# Nanobody recognition of a bacterial Hpt domain-containing protein

The site on this bacterial Hpt domain-containing protein posed a mixed chemical problem. Its largely helical surface placed acidic side chains, which favor water or polar partners, beside aliphatic ones, which favor burial.

Target sequence: MDLKELGENLGLELDEFVEIVKLFVSTADSDIEKIKNAIWKKDAESASEAAHSLKGSAGNLGFMEMSDIALNAEKNASDNNLTGFEDVTKILTEKLNEVKSLLQKL

Starting nanobody sequence: EVQLVESGGGLVQAGGSLRLSCAASGSVSRILIAGWYRQAPGKQRVVVASINVGGNIDYSNSVKGRFTISRDNAKNTVYLQMNSLKPEDTAVYYCWLFARRQGQYWGQGTQVTVSS

Folding the sequences together gives this model.
């Protein structure tokens, strides 16, 4: 994963892209926490809404692995199926940490 | 100071259409990403549609095929065309944008009410 290349695919200079990626990291952290809380509360609607938010924000930046995982989570939550969502949040957190690591290398 | 002013909301019957506009006033720099959010009574504010500077567009599943986001860079204005409106679309709609080196801004919200 190369932030400069991802930014160039969107027509952005690296510094412009980094600004959006920093915002994404903050909102993605919040969305993952909302999914965790929804698992605790068994609230599939809230899980679906937070997964949708993460799918959209990750997709807008070209983080397609995260976007695809979030899409599947959104679909499953829409069917009132939260099976395996603890593992989903762990994987999403790992992917988000990879993005955070890329920001730190700048 | 940058302010976002939404317009175009109102009361409409189911099946109807509305076009929301969001004009950025003041000295706004290059808009890197913009979107529309909505908040129904008693619900969380959720994203409806977004568009980035590269032209990538995302829609929530509930509005896909019915809503269209667009932007006019010369006017620093973002639009949401809402067709085939349903009572479930009733909410306060908020414009949001992130501008280079200025950060994010939210509009005050515009009410959309869809009657059956």
């Amino acid at each position: 994963m190369d932030l400069k290349e991802l930014g160039e695919n969107l027509g952005l200079e690296l510094d412009e892209f980094v600004e959006i990626v920093k915002l994404f990291v903050s909102t993605a952290d919040s969305d993952i926490e909302k999914i965790k809380n929804a698992i605790w509360k068994k609230d599939a609607e809230s899980a679906s809404e937070a997964a949708h938010s993460l799918k959209g924000s990750a997709g807008n930046l070209g983080f397609m692995e995260m976007s695809d995982i979030a899409l599947n989570a959104e679909k499953n939550a829409s069917d009132n199926n939260l099976t395996g969502f603890e593992d989903v949040t762990k994987i999403l957190t790992e992917k988000l940490n990879e993005v955070k690591s890329l920001l730190q290398k700048l | 100071e940058v302010q976002l002013v939404e317009s175009g909301g109102g009361l409409v019957q189911a099946g109807g259409s509305l076009r929301l506009s969001c004009a950025a006033s003041g000295s706004v720099s290059r808009i890197l990403i913009a979107g529309w959010y909505r908040q129904a009574p008693g619900k969380q504010r959720v994203v409806v549609a977004s568009i980035n500077v590269g032209g990538n567009i995302d829609y929530s599943n509930s509005v896909k095929g019915r809503f269209t986001i667009s932007r006019d860079n010369a006017k620093n204005t973002v639009y949401l065309q809402m067709n085939s409106l349903k009572p479930e679309d009733t909410a306060v709609y908020y414009c949001w944008l992130f501008a280079r080196r200025q950060g994010q801004y939210w509009g005050q919200g515009t009410q959309v009410t869809v009657s059956s």

Every structure and binding outcome here was predicted from a modelled interface, not measured. Numbering is sequential along each chain, without an antibody scheme. Each variant was made from the current lead, initially the starting nanobody.

## CDR3 and the end of CDR2

The change p.Phe98Trp enlarged a CDR3 ring that rested against target Glu19 and Leu23. The model expected binding to fall sharply, and the change was dropped. No reliable bound arrangement emerged, possibly because the indole was too bulky for this spot.

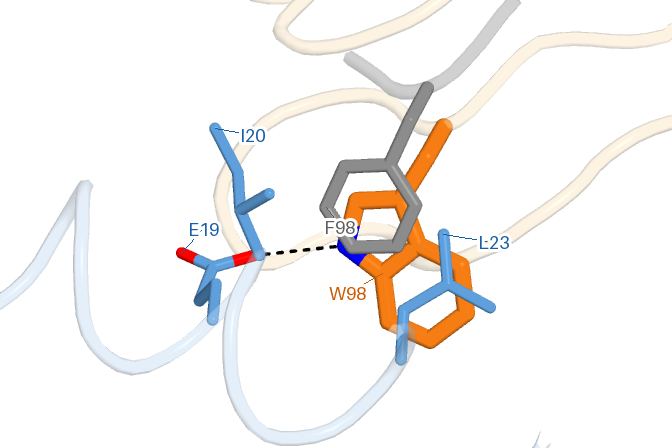
Binder p.Phe98Trp with target Glu19, Ile20 and Leu23, showing the old side chain gray, the new one orange and target residues blue. Each close-up shows one of several predicted models, with close polar atoms joined by dashes; the discussion ignores those that don't recur across predictions.

In p.Asp58Thr/p.Arg101Thr, threonines replaced a CDR2 aspartate lying against target Gly56 and a CDR3 arginine that paired with target Asp15 and bonded through its backbone to target Glu19. The modelled binder appeared to bind far less tightly and was set aside. Its placement was uncertain, and either lost charge could have contributed.

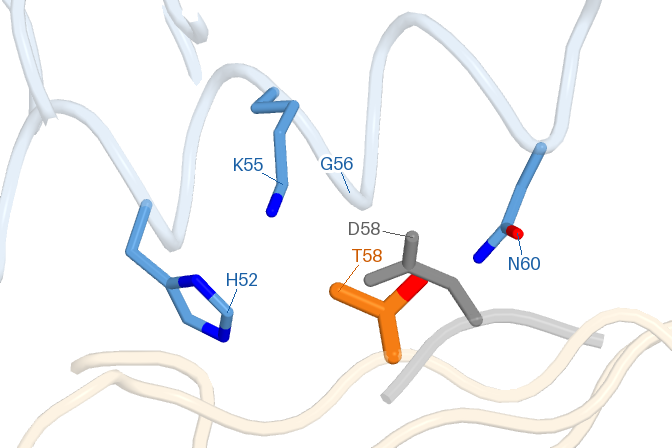
Binder p.Asp58Thr with target His52, Lys55, Gly56 and Asn60.

The change p.Arg100Gln put a neutral amide where a CDR3 arginine had formed salt bridges with target Asp15 and Glu16. It was predicted to render the binder less potent at binding and was not kept. Without a dependable complex, it could only be inferred that glutamine substituted poorly in this setting.

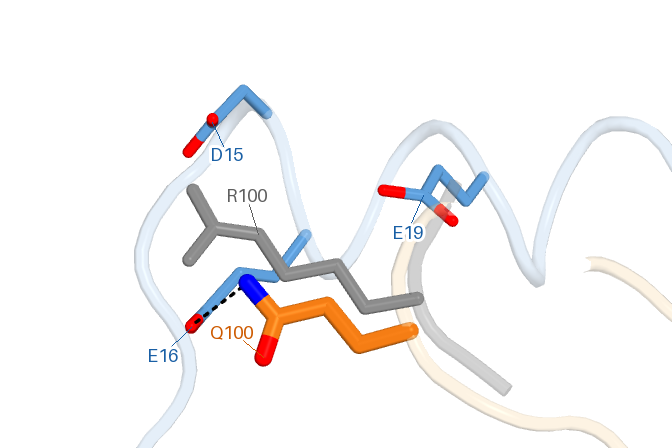
Binder p.Arg100Gln with target Asp15, Glu16 and Glu19.

With p.Phe98Asp, a short acid replaced the ring touching target Glu19 and Leu23. Binding was expected to fall steeply, so the current lead stood. The binder could not be placed reliably; the aspartate probably sacrificed nonpolar contact while bringing negative charge near a target carboxylate.

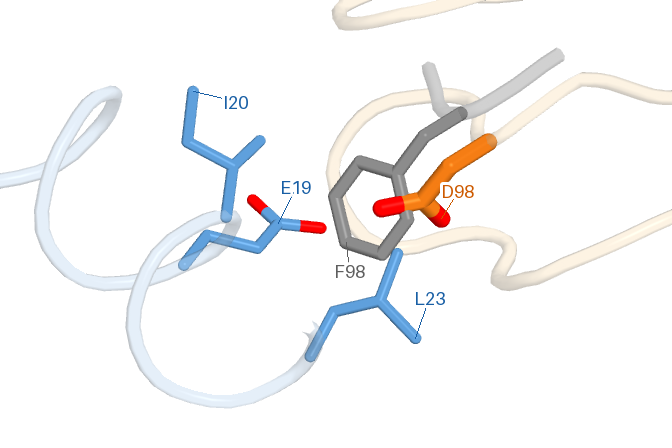
Binder p.Phe98Asp with target Glu19, Ile20 and Leu23.

The change p.Asp58Asn neutralized the side chain against target Gly56 while nearly preserving its shape. In the model, this variant appeared to bind less tightly, and it was discarded. No convincing complex resulted, but the acid may have complemented nearby target Lys55.

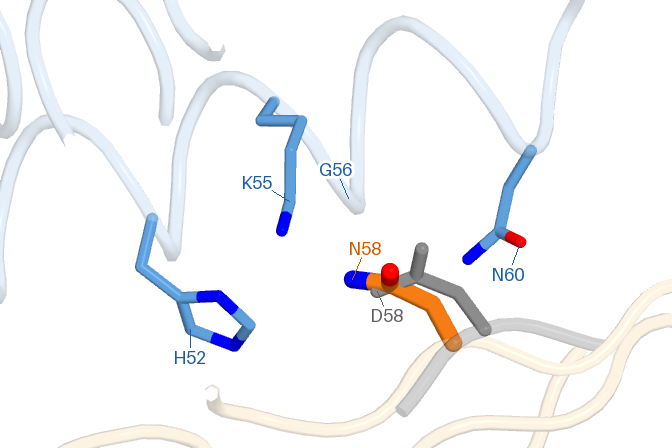
Binder p.Asp58Asn with target His52, Lys55, Gly56 and Asn60.

The pair p.Asp58Glu/p.Tyr59Pro lengthened that same acid and replaced a tyrosine that only grazed target His52 and Lys55. Predicted binding potency was about the same, and the pair was not adopted. Binder Glu58 met target Asn60, while the proline had no lasting partner. Binder Asn52 and Asn56 lost their hydrogen bonds to target Asn60, and binder Gln44 gained one to target Lys34. Keeping the negative charge may have made the rearrangement tolerable.

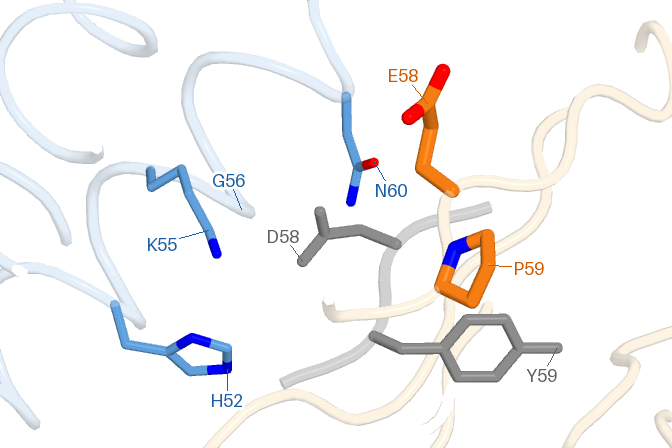
Binder p.Asp58Glu/p.Tyr59Pro with target His52, Lys55, Gly56 and Asn60.

The change p.Arg100Lys exchanged the cation bridging target Asp15 and Glu16 for another. The model expected binding to hold, leaving the current lead in place. Lysine retained packing and a salt bridge with target Glu16, and binder Ile33 reached target Ile20. The bridge from this position to target Asp15 therefore seemed dispensable.

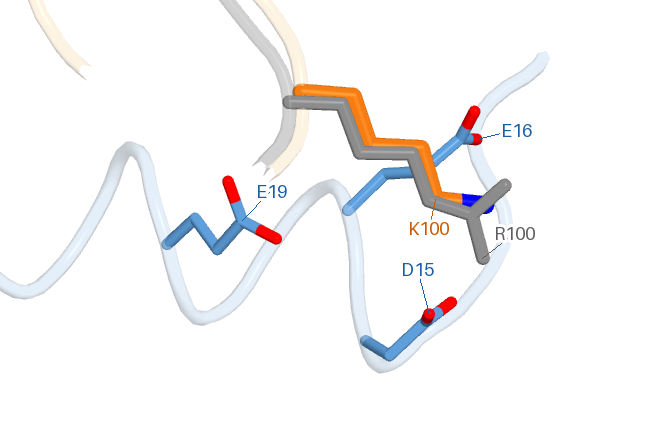
Binder p.Arg100Lys with target Asp15, Glu16 and Glu19.

In p.Tyr59Ser/p.Phe98Asn, small polar residues replaced the ring skimming target His52 and Lys55 and the ring against target Glu19 and Leu23. The computed variant appeared to bind much less tightly and was dropped. It found no well-defined position. Loss of binder Phe98 was the likelier cause, given the earlier single changes there, although the effects were not separated.

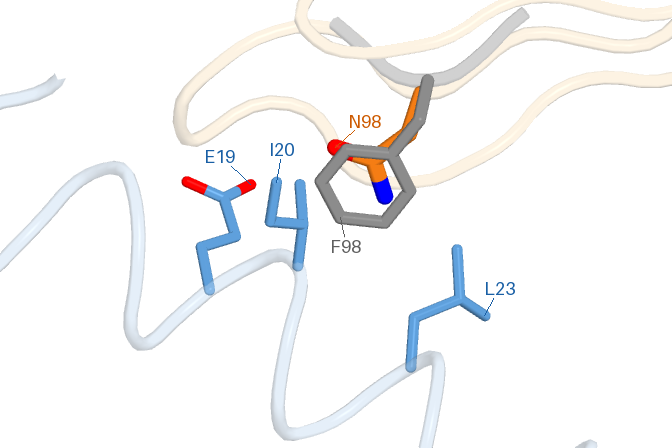
Binder p.Phe98Asn with target Glu19, Ile20 and Leu23.

## CDR1 and the center of CDR2

The pair p.Leu32His/p.Asn56Leu altered a CDR1 leucine nestled against target Glu16 and Ile20 and a CDR2 asparagine hydrogen-bonded to target Asn60. It was predicted to render the binder far less potent at binding and was rejected. No trustworthy complex was obtained. Making a packing residue polar, removing a hydrogen-bonding group, or both could have been responsible.

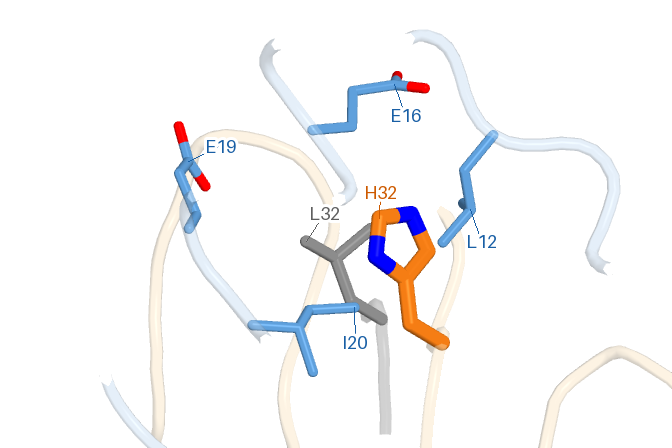
Binder p.Leu32His with target Leu12, Glu16, Glu19 and Ile20.

The variant p.Arg30Val/p.Tyr59His replaced an arginine that bonded to the target Gly11 backbone and paired with target Glu16, along with the tyrosine brushing target His52 and Lys55. Binding was expected to hold, and neither change was carried forward. Valine made no persistent contact, while histidine remained marginal. Binder Leu32 shifted from target Glu16 and Ile20 to target Leu12, which binder Val53 released. New contacts from binder Ile33 to target Ile20 and binder Asp58 to target His52 may have offset the losses.

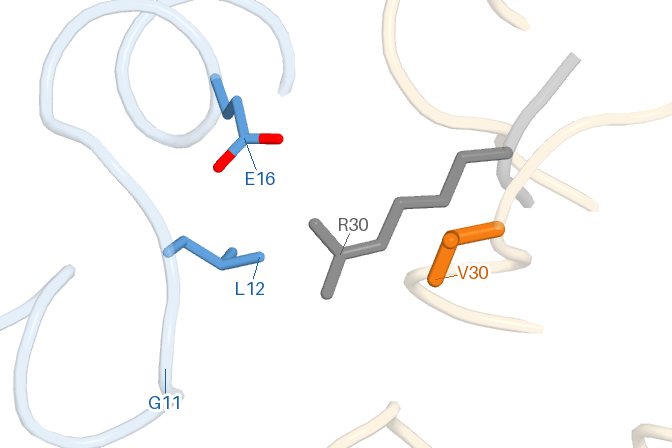
Binder p.Arg30Val with target Gly11, Leu12 and Glu16.

The change p.Asn52Phe put an aromatic ring where a CDR2 amide had hydrogen-bonded to the target Asn60 backbone. The modelled binder appeared to bind more tightly and became the current lead. The ring lay against target Leu10, Asn60 and Leu61, while binder Ile33 and Asp58 gained packing with target Ile20 and Asn60, respectively. Binder Ser50 and Asn56 lost their hydrogen bonds to target Asn60. Burying nonpolar surface probably outweighed these bonds, for which water competes.

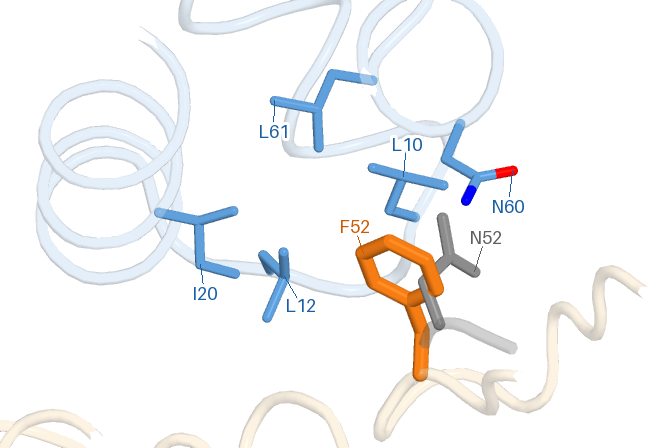
Binder p.Asn52Phe with target Leu10, Leu12, Ile20, Asn60 and Leu61.

## The acidic helix and the interface rim

The change p.Arg101Leu replaced an arginine whose steady contact in the current lead was a backbone hydrogen bond to target Glu19. It lowered predicted binding potency and was not retained. Leucine preserved that bond, so the contacts did not explain the decline; weaker attraction to the target's acidic helix was one possibility.

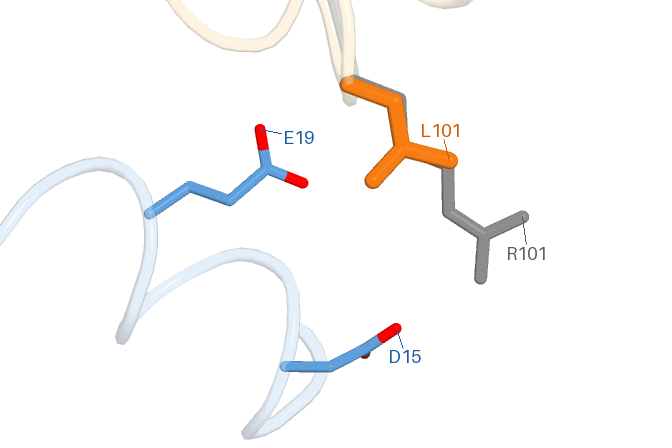
Binder p.Arg101Leu with target Asp15 and Glu19.

With p.Tyr59Glu, an acid replaced a tyrosine that by then had no stable target partner. The model expected binding to hold, and the current lead was unchanged. Glutamate also stayed unengaged, which probably explained the tolerance.

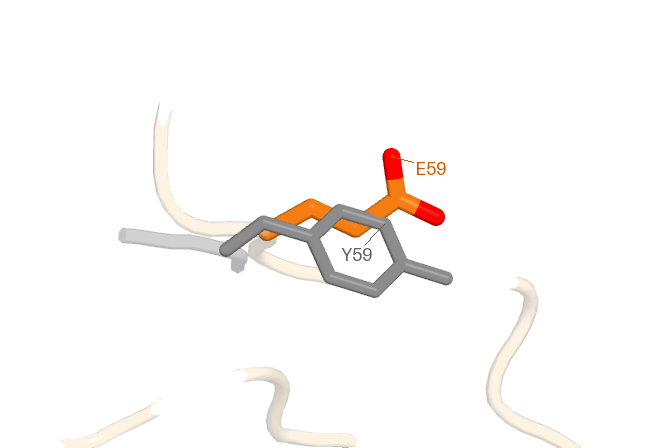
Binder p.Tyr59Glu, with no target residue near enough to draw.

The change p.Phe98Trp recurred, now alongside binder Phe52, replacing a ring that touched target Glu19, Ile20 and Leu23. In the prediction, the binder appeared to bind less tightly, so phenylalanine stayed. Tryptophan hydrogen-bonded to target Glu19 and still contacted target Ile20 and Leu23, suggesting that the smaller ring's fit mattered more than an added bond.

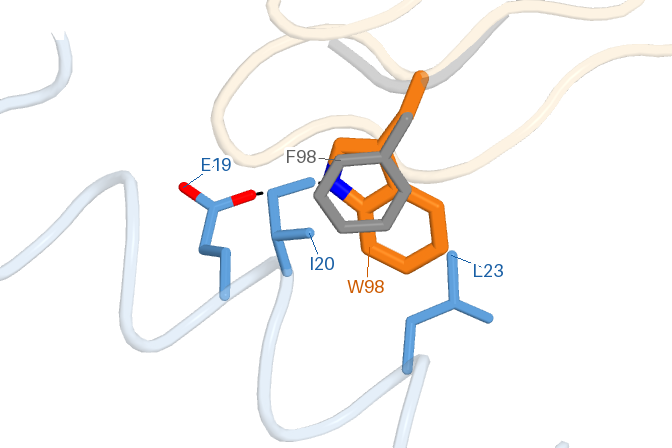
Binder p.Phe98Trp with target Glu19, Ile20 and Leu23.

The change p.Arg100Ser substituted a small hydroxyl side chain for the arginine paired with target Asp15 and Glu16. It was predicted to render the binder more potent at binding and entered the current lead. Serine hydrogen-bonded to target Glu16. Binder Phe52 reached target Ile20, binder Asn56 regained its bond to target Asn60, and the binder Tyr59 backbone bonded to target His52. Meanwhile, binder Arg30 and Leu32 released target Glu16, and binder Ile33 left target Ile20. The smaller residue may have let CDR2 settle closer. Glutamine had been tried only without binder Phe52, so either size or context could explain the contrast.

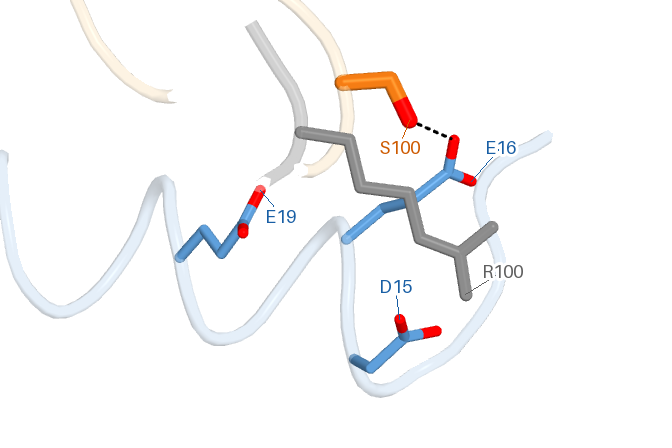
Binder p.Arg100Ser with target Asp15, Glu16 and Glu19.

The pair p.Tyr59Glu/p.Gln104Glu introduced acids at a tyrosine whose backbone bonded to target His52 and at a CDR3 glutamine lacking any regular target contact. The model expected binding to rise, and both changes were kept. Binder Glu59 preserved the backbone bond and binder Glu104 remained unengaged, so the contacts left the gain unexplained. Alone, p.Tyr59Glu had been neutral, but in an earlier lead, so neither change could be credited separately.

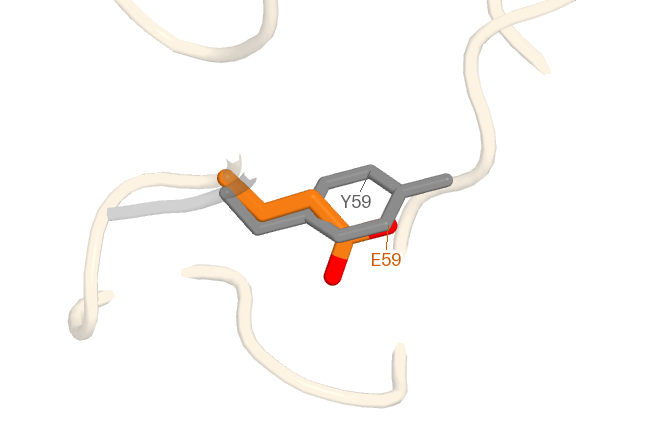
Binder p.Tyr59Glu, with no target residue close enough to show.

## The assembled interface

The best design carried p.Asn52Phe/p.Tyr59Glu/p.Arg100Ser/p.Gln104Glu. It was predicted to bind far better than the starting nanobody, with a confidently modelled interface.

Final sequence: EVQLVESGGGLVQAGGSLRLSCAASGSVSRILIAGWYRQAPGKQRVVVASIFVGGNIDESNSVKGRFTISRDNAKNTVYLQMNSLKPEDTAVYYCWLFASRQGEYWGQGTQVTVSS

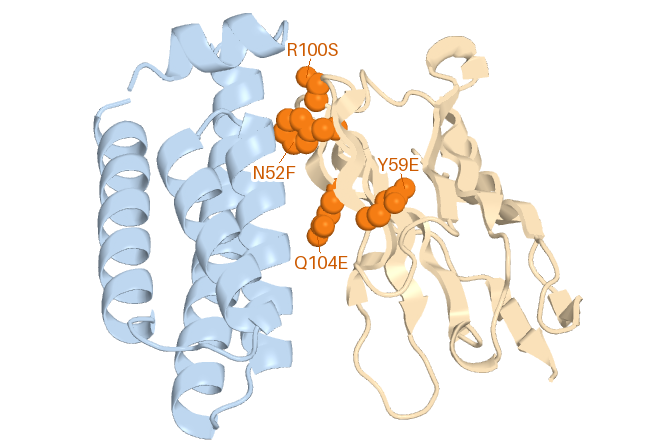
The whole final complex, with the target pale blue, the binder pale orange and side chains differing from the start as orange spheres.

The predictions favored a nonpolar core: binder Phe52 against target Ile20, Asn60 and Leu61, and binder Phe98 against target Glu19, Ile20 and Leu23. Binder Leu32, Val53 and Trp96 extended it over target Ile20, Leu12 and Leu23, respectively. Around that core, they favored an acid at binder position 58, arginine at 101 facing the target's acidic helix and, with binder Phe52 present, a small polar serine at 100. Binder Asn56 supplied a hydrogen bond to target Asn60, while binder position 59 tolerated varied side chains.

The predictions argued against enlarging binder Phe98 or making it polar, neutralizing binder Asp58 or Arg101, placing glutamine at binder position 100 in the starting context, and combining p.Leu32His/p.Asn56Leu.